Shaping a minibinder for a winged helix-turn-helix regulator from Gelidibacter

How does a small protein grip a site that mixes greasy side chains, charges of both signs and exposed backbone? This winged helix-turn-helix transcriptional regulator from Gelidibacter presents all three, much of it on loops. All structures and outcomes below come from a structural model, so they are plausible but untested predictions.

Target sequence: MKQQFSKYANSTAKNNFNYCRTCYNHLAGVVGVAITGAMVKRDYLKKLETAYLVTKKGWEWFSQFDISENDFNKSRRAVSRQCIDGTERRPHLAGQLGDKLLEKMLHRGWFKKIENSRELKVTSEGRQALHSYLGMDL

Starting binder, 80 residues: DNPANGYREVLRIDGVHIYRATAEAALRLRKQLRARGYYATIVVLSSRLIVVVASRDRRRFDEYAGMDHYRLRQLVAAAQ

This is the structural model for those sequences.
């Protein structure tokens, strides 16, 4: 088992809330921004105005989580939207897609909710999965 | 409207212009419209449906640019 110093682990202990949390129903903080940035880098998302255009590669990637564009045909809200993170001042994935992705990640046990808080803990399984799916080192 | 430019006007309603465009053309068109004094923005309704919403009237612009995406998709679909 390998321990690595991660570029994403710059938050202090009192800033654990800033590291990984929810914003409404989507992922935010250092981890949320890093996940979104990894998807942009891999060409799953392209920035366009205040939204993301989800690419064909992106929908193929999301299909691994049983998420398809057809799931959102009747969505009243933006499917994929940029939300500027309050602490990182960089965008994280919002909209119906961001909400659904967080739901799937929670169901798979990648994050653990903290009672009465928007803070999330990244689990050992979550770090391994984010490395495998997005090439991230948390 | 000139399809060779990668966009066409698909709907004009309440002083609001709505164009369907490729991603590249949407950026170009929004810049051109803003330079001409329009409020203008890009709305991504699906991977295959990108629109530019523009108006000289701020209130009407806000209504359509912030419209429920399902309703806006239906309006655009009906206009095509």
């Amino acid at each position: 088992m390998k321990q690595q110093f991660s570029k994403y682990a710059n938050s202090t202990a009192k800033n654990n809330f800033n590291y990984c949390r929810t914003c409404y129903n989507h992922l935010a903080g250092v981890v949320g921004v890093a996940i979104t940035g990894a998807m942009v880098k891999r060409d799953y998302l392209k920035k366009l105005e205040t939204a993301y255009l989800v690419t064909k590669k992106g929908w193929e990637w999301f299909s691994q989580f049983d998420i398809s564009e057809n799931d959102f045909n009747k969505s009243r809200r933006a499917v994929s939207r940029q939300c500027i993170d309050g602490t990182e001042r960089r965008p994280h994935l919002a909209g119906q897609l961001g909400d659904k992705l967080l739901e799937k990640m929670l169901h798979r046990g990648w994050f653990k909710k903290i009672e009465n808080s928007r803070e999330l803990k990244v689990t050992s399984e979550g770090r391994q999965a984010l490395h495998s799916y997005l090439g991230m080192d948390l | 409207d000139n399809p060779a430019n990668g966009y066409r006007e698909v709907l004009r309603i309440d002083g609001v212009h709505i164009y369907r465009a490729t991603a590249e053309a949407a950026l170009r068109l929004r810049k051109q419209l803003r330079a001409r004094g329009y409020y203008a923005t890009i709305v991504v309704l699906s991977s295959r449906l990108i629109v530019v919403v523009a108006s000289r009237d701020r209130r009407r612009f806000d209504e359509y640019a912030g419209m429920d995406h399902y309703r806006l998709r239906q309006l655009v679909a009906a206009a095509q």

Initially, the binder's first helix and its strands gather around target Leu48, Glu49 and Leu53. Binder Ser47 hydrogen-bonds to target Glu69, while binder Asp68, His69, Tyr70 and Arg73 meet the target loop from Asn73 to Ala78. Each step mutates the incumbent, the best binder so far.

1. Arg71Ala leaves the binder's predicted affinity on par with the incumbent's. Neither residue at this third-helix position keeps in touch with the target, so removing the charge plausibly costs nothing at the interface. The starting design stays.

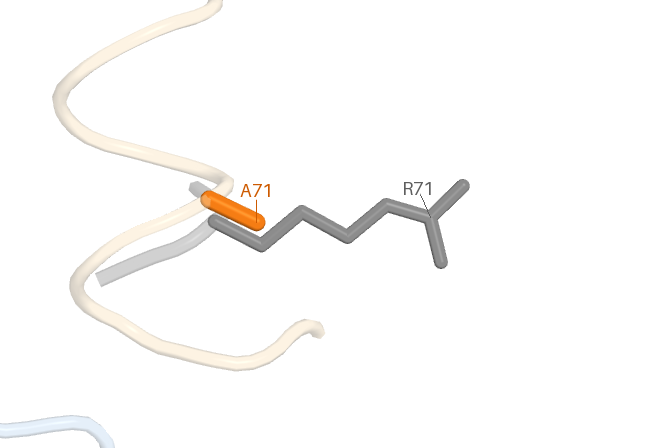
Arg71Ala, with the old side chain gray and the new one orange; target residues, blue in these close-ups, are too distant to appear. Here and below, any dashes link polar atoms that lie close in one sampled model; only those that persist from model to model count as bonds in the text.

2. Leu27Tyr/Asp68Asn/Tyr70Phe brings a steep decline in predicted affinity and is discarded. The model cannot place this variant reliably, leaving only the old contacts as clues. Leu27, in the first helix, rests on target Leu48; loop residue Asp68 forms a salt bridge with target Arg76; Tyr70, in the third helix, lies against target Lys74 and Arg76. Crowding by the new tyrosine or loss of the salt bridge could be responsible.

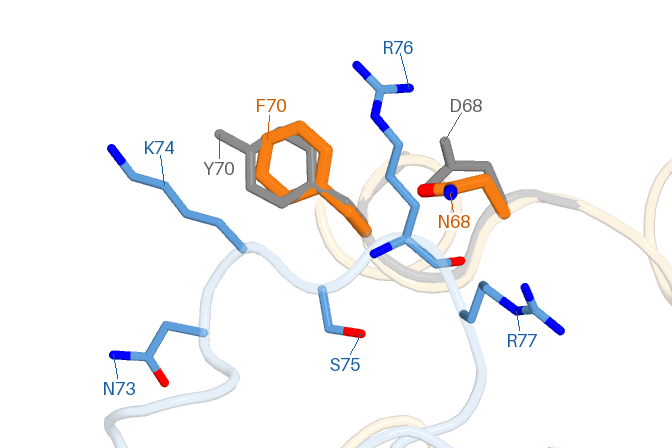
Tyr70Phe and Asp68Asn, overlaid on the earlier pose, with target Asn73 through Arg77.

3. With Arg34Val, modelled target engagement is greatly improved, and the variant becomes the incumbent. This first-helix arginine formed a salt bridge with target Glu49, whereas valine makes no lasting contact. Binder Val44 also leaves target Leu48. These losses do not explain the gain, but they show that a salt bridge can be dispensable.

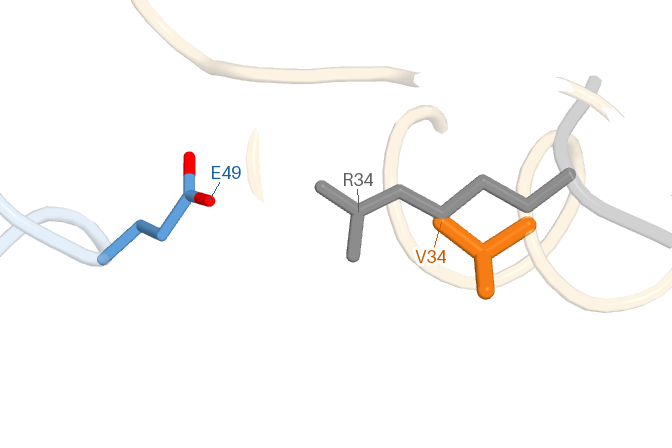
Arg34Val beside target Glu49.

4. The binder bearing Val53Thr/Arg71Ala is predicted to engage the target about as tightly as the incumbent does. Neither position, in the fourth strand and third helix respectively, has a persistent target contact before or after. Neither mutation is kept.

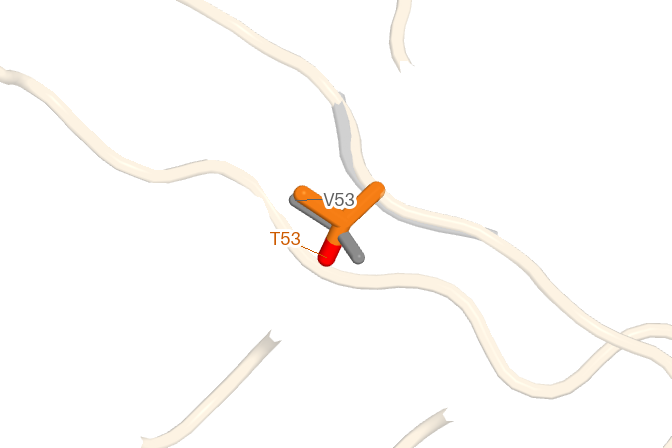
Val53Thr, with no target residue near enough to draw.

5. Ala40Ile/Ser47Arg/Tyr70Phe gives a binder predicted to be far looser than the incumbent, which stays. No dependable pose emerges. Ala40, in the third strand, only grazed target Glu49, while loop residue Ser47 hydrogen-bonded to target Glu69, partly through backbone. Arginine might seem a natural partner for glutamate, but its length may spoil that close arrangement. The other two mutations prevent any firm assignment of blame.

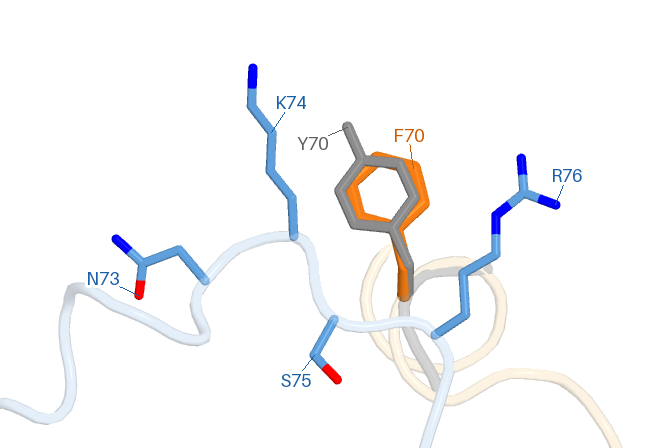
Tyr70Phe, superposed on the earlier pose, with target Asn73 through Arg76.

6. For Leu27Met/Arg30Tyr/Ser46Asn, predicted affinity improves, and all three mutations are carried forward. In the first helix, Met27 reaches target Glu49 as well as Leu48, and Tyr30 gives up arginine's salt bridge to Glu49 while lying against both Glu49 and Thr50. Asn46, like the serine, only skims target Leu53 and Glu69. Nearby, binder Lys31 gains a salt bridge to target Glu49, and binder Thr41 shifts its hydrogen bond from Glu49 to Thr50. Binder Ile42 trades a backbone hydrogen bond to Glu49 for packing, and binder Val44 leaves target Ala51. Broader coverage of this loop may explain the gain, though no single mutation can claim it.

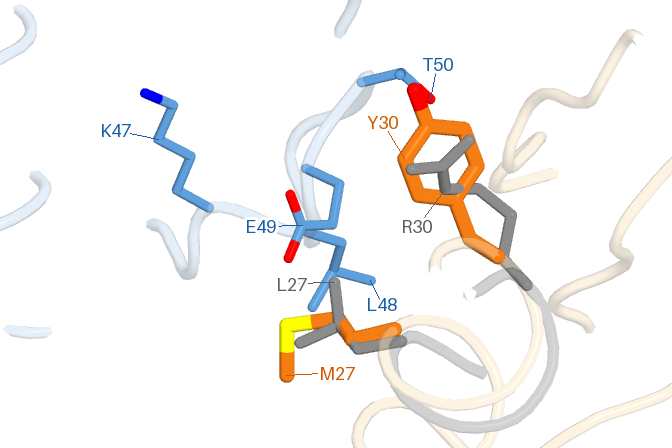
Leu27Met and Arg30Tyr with target Lys47, Leu48, Glu49 and Thr50.

7. Under Asn46Tyr/Ser47Asn, computed engagement is reduced, so the incumbent stands. Tyr46, in the third strand, now touches target Asn73, but Asn47 loses serine's hydrogen bonds to target Glu69. Binder Arg73 also releases the backbone of target Ser75. The added packing apparently fails to repay the lost polar contacts.

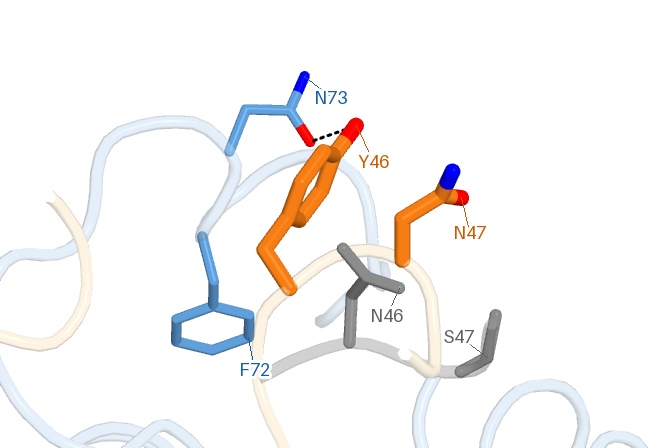
Ser47Asn and Asn46Tyr near target Phe72 and Asn73, with the old binder overlaid on the new pose.

8. The binder carrying Tyr70Phe is expected to hold the target as tightly as the incumbent does, and Tyr70 stays. Phenylalanine preserves both the packing on target Lys74 and Arg76 and the backbone hydrogen bond with target Ser75. The hydroxyl thus seems unnecessary, which directs suspicion in steps 2 and 5 toward the accompanying mutations.

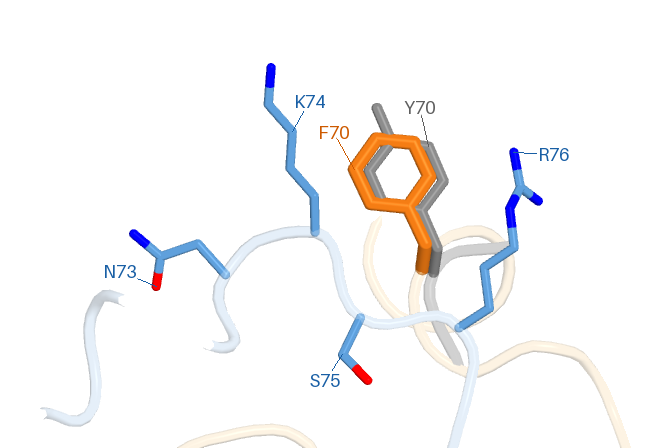
Tyr70Phe alongside target Asn73, Lys74, Ser75 and Arg76.

9. Ile50Glu makes the binder much looser in the model and is rejected. Ile50, in the fourth strand, sits against target Leu53; with glutamate, no convincing complex is found. A carboxylate pressed against leucine would probably shed water without gaining a polar partner.

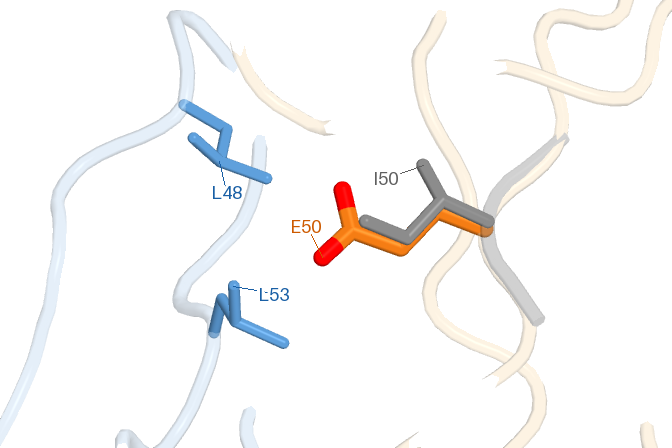
Ile50Glu, placed on the earlier pose, with target Leu48 and Leu53.

10. Ile50Arg causes a large drop in predicted affinity and is also dropped. Again the pose is uncertain. Since both charges fare badly opposite target Leu53, the position appears to need a nonpolar side chain.

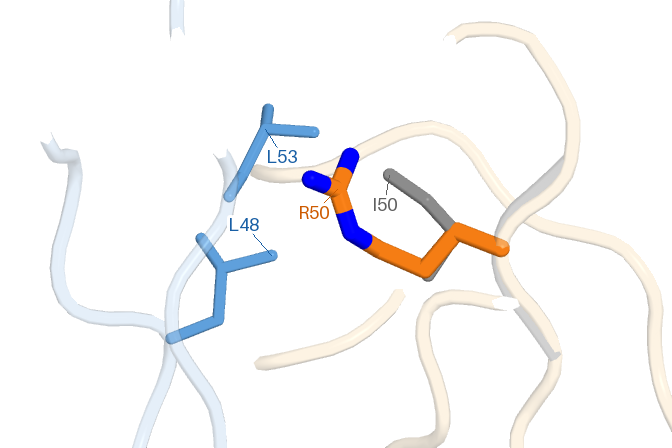
Ile50Arg, placed on the earlier pose, near target Leu48 and Leu53.

11. The modelled effect of Ile42Lys is sharply reduced engagement, leaving the incumbent in place. Ile42, in the third strand, nestles against target Leu48 and Glu49 and hydrogen-bonds through its backbone to target Thr50. The lysine variant has no trustworthy pose. A long, positive side chain may fit poorly against this loop, despite the nearby glutamate.

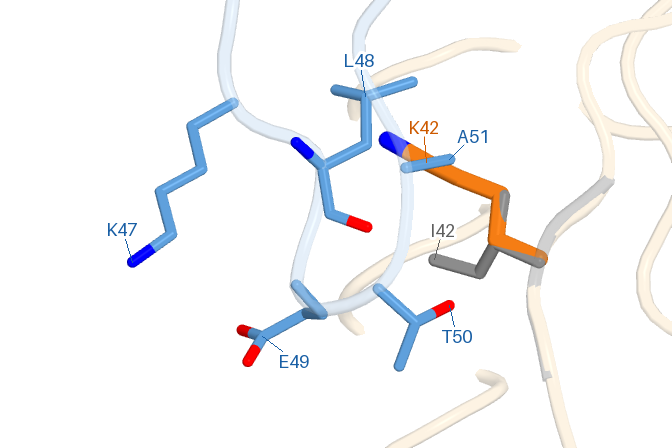
Ile42Lys, superposed on the earlier pose, with target Lys47 through Ala51.

12. With Met27Val/Ile50Thr, the binder is predicted to engage less tightly than the incumbent, and neither mutation is retained. Val27 still meets target Leu48 and Glu49, but the smaller, more polar Thr50 leaves target Leu53 and just brushes Leu48. Binder Ile42 also loses its packing on Glu49. This fits a need for hydrophobic bulk at binder position 50, although valine may contribute.

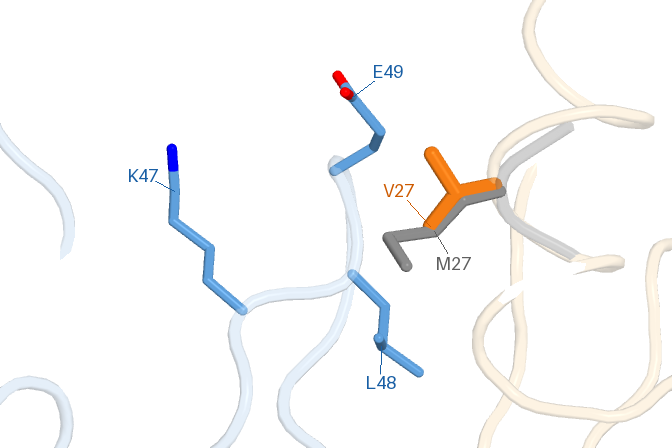
Met27Val with target Lys47, Leu48 and Glu49.

13. Ile42Glu/Arg73Lys yields a binder predicted to be tighter, and it becomes the incumbent. Glu42 keeps isoleucine's contacts and adds hydrogen bonds to the backbone of target Glu49 and Thr50 and to the Thr50 side chain. A carboxylate can accept bonds from backbone amides and hydroxyls, which lysine cannot, perhaps explaining the contrast with step 11. In the third helix, Lys73 holds the backbone of target Asn73 but not Ser75. Binder Ala23 moves from target Leu48 to Lys46, and binder Tyr70 loses its packing on target Arg76. Glu42 is the more plausible source of the gain, but it is not tested alone.

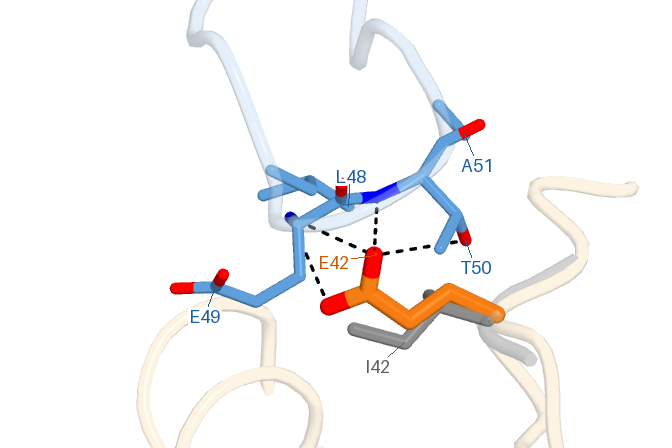
Ile42Glu with target Leu48, Glu49, Thr50 and Ala51.

14. For Met27Leu/Glu42Ile/Gln80Arg, computed affinity falls steeply, and the incumbent remains. Ile42 still packs but lacks glutamate's hydrogen bonds, and Leu27 reaches only target Leu48. Binder Tyr30 loses target Thr50, and binder Lys31 no longer packs on target Glu49. Binder Ala23 and Val44 regain their earlier partners, target Leu48 and Ala51, while terminal position 80 stays out of contact. Together, these changes suggest that positions 27 and 42 help secure the target loop.

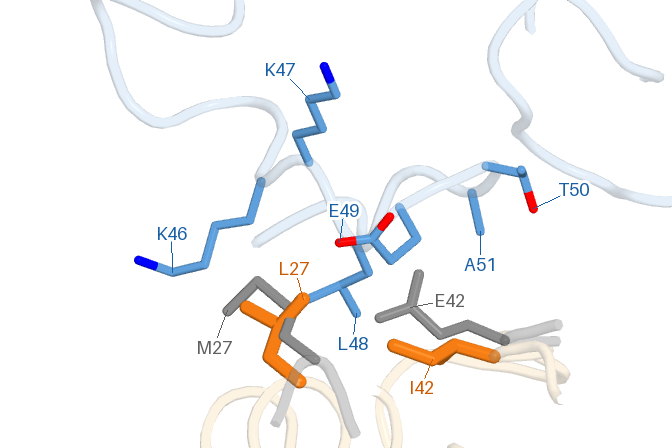
Glu42Ile and Met27Leu with target Lys46 through Ala51.

15. Met27Val/Asn46Leu reduces predicted engagement and is not adopted. Val27 keeps methionine's partners, and Leu46 reaches target Asn73, as tyrosine did in step 7. However, binder Ala23, Val44 and Tyr70 lose their packing on target Lys46, Leu53 and Lys74, respectively. Bulk at binder position 46 may nudge the partners out of alignment, but Val27 also appeared in an earlier decline, so the cause is unresolved.

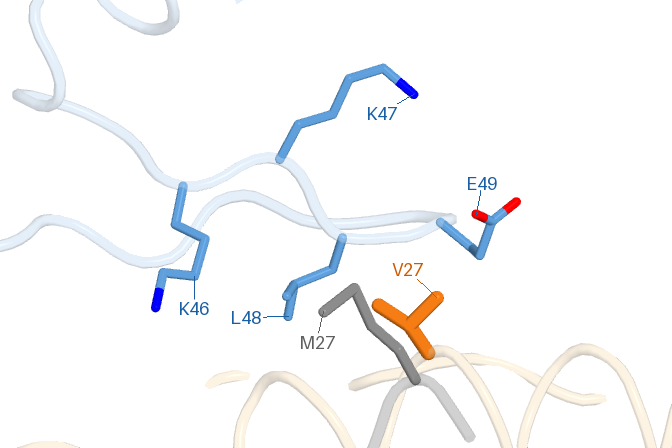
Met27Val near target Lys46, Lys47, Leu48 and Glu49.

16. The binder bearing Ala23Glu is predicted to engage far less tightly than the incumbent, which is retained. Ala23, in the first helix, lies against target Lys46, so a salt bridge might seem within reach. Yet the model settles on no reliable pose, possibly because a space suited to a methyl group cannot house glutamate.

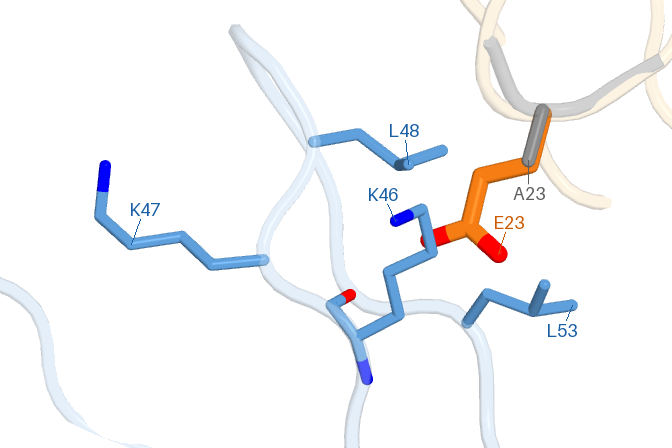
Ala23Glu, overlaid on the earlier pose, with target Lys46, Lys47, Leu48 and Leu53.

The best design overall comes from step 13 and carries Leu27Met/Arg30Tyr/Arg34Val/Ile42Glu/Ser46Asn/Arg73Lys. Its interface is modelled with confidence, and its predicted binding is far better than the starting binder's.

Final sequence: DNPANGYREVLRIDGVHIYRATAEAAMRLYKQLVARGYYATEVVLNSRLIVVVASRDRRRFDEYAGMDHYRLKQLVAAAQ

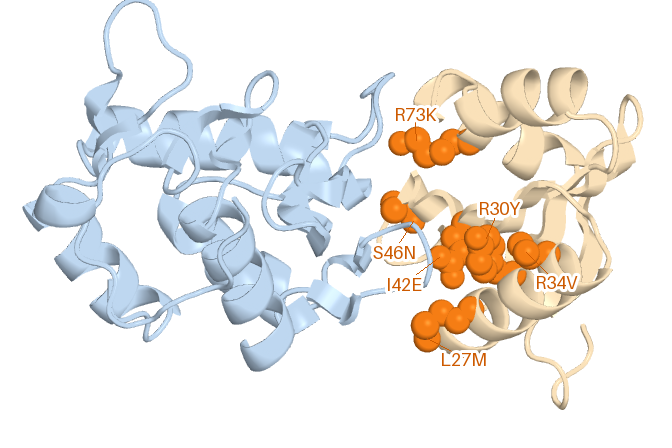
The final complex, with the target pale blue, the binder pale orange and side chains that differ from the start as orange spheres.

The predictions favor a binder that wraps target Leu48, Glu49 and Thr50, using Met27 and Tyr30 for packing, Lys31 for a salt bridge, and Thr41 and Glu42 for hydrogen bonds. They prefer valine to arginine at binder position 34. Target Leu53 wants nonpolar partners, Val44 and especially Ile50, while target Lys46 is met by a small Ala23 and target Glu69 by Ser47. Along the target's Asn73 to Ala78 loop, the favored design keeps Asp68's salt bridge, hydrogen bonds to the target backbone from His69, Tyr70 and Lys73, and a ring at position 70, where phenylalanine also serves. The predictions argue against either charge at binder position 50, lysine at 42 and glutamate at 23. More tentatively, since these changes came in combinations, they discourage valine at 27, bulk at 46 and replacing Ser47.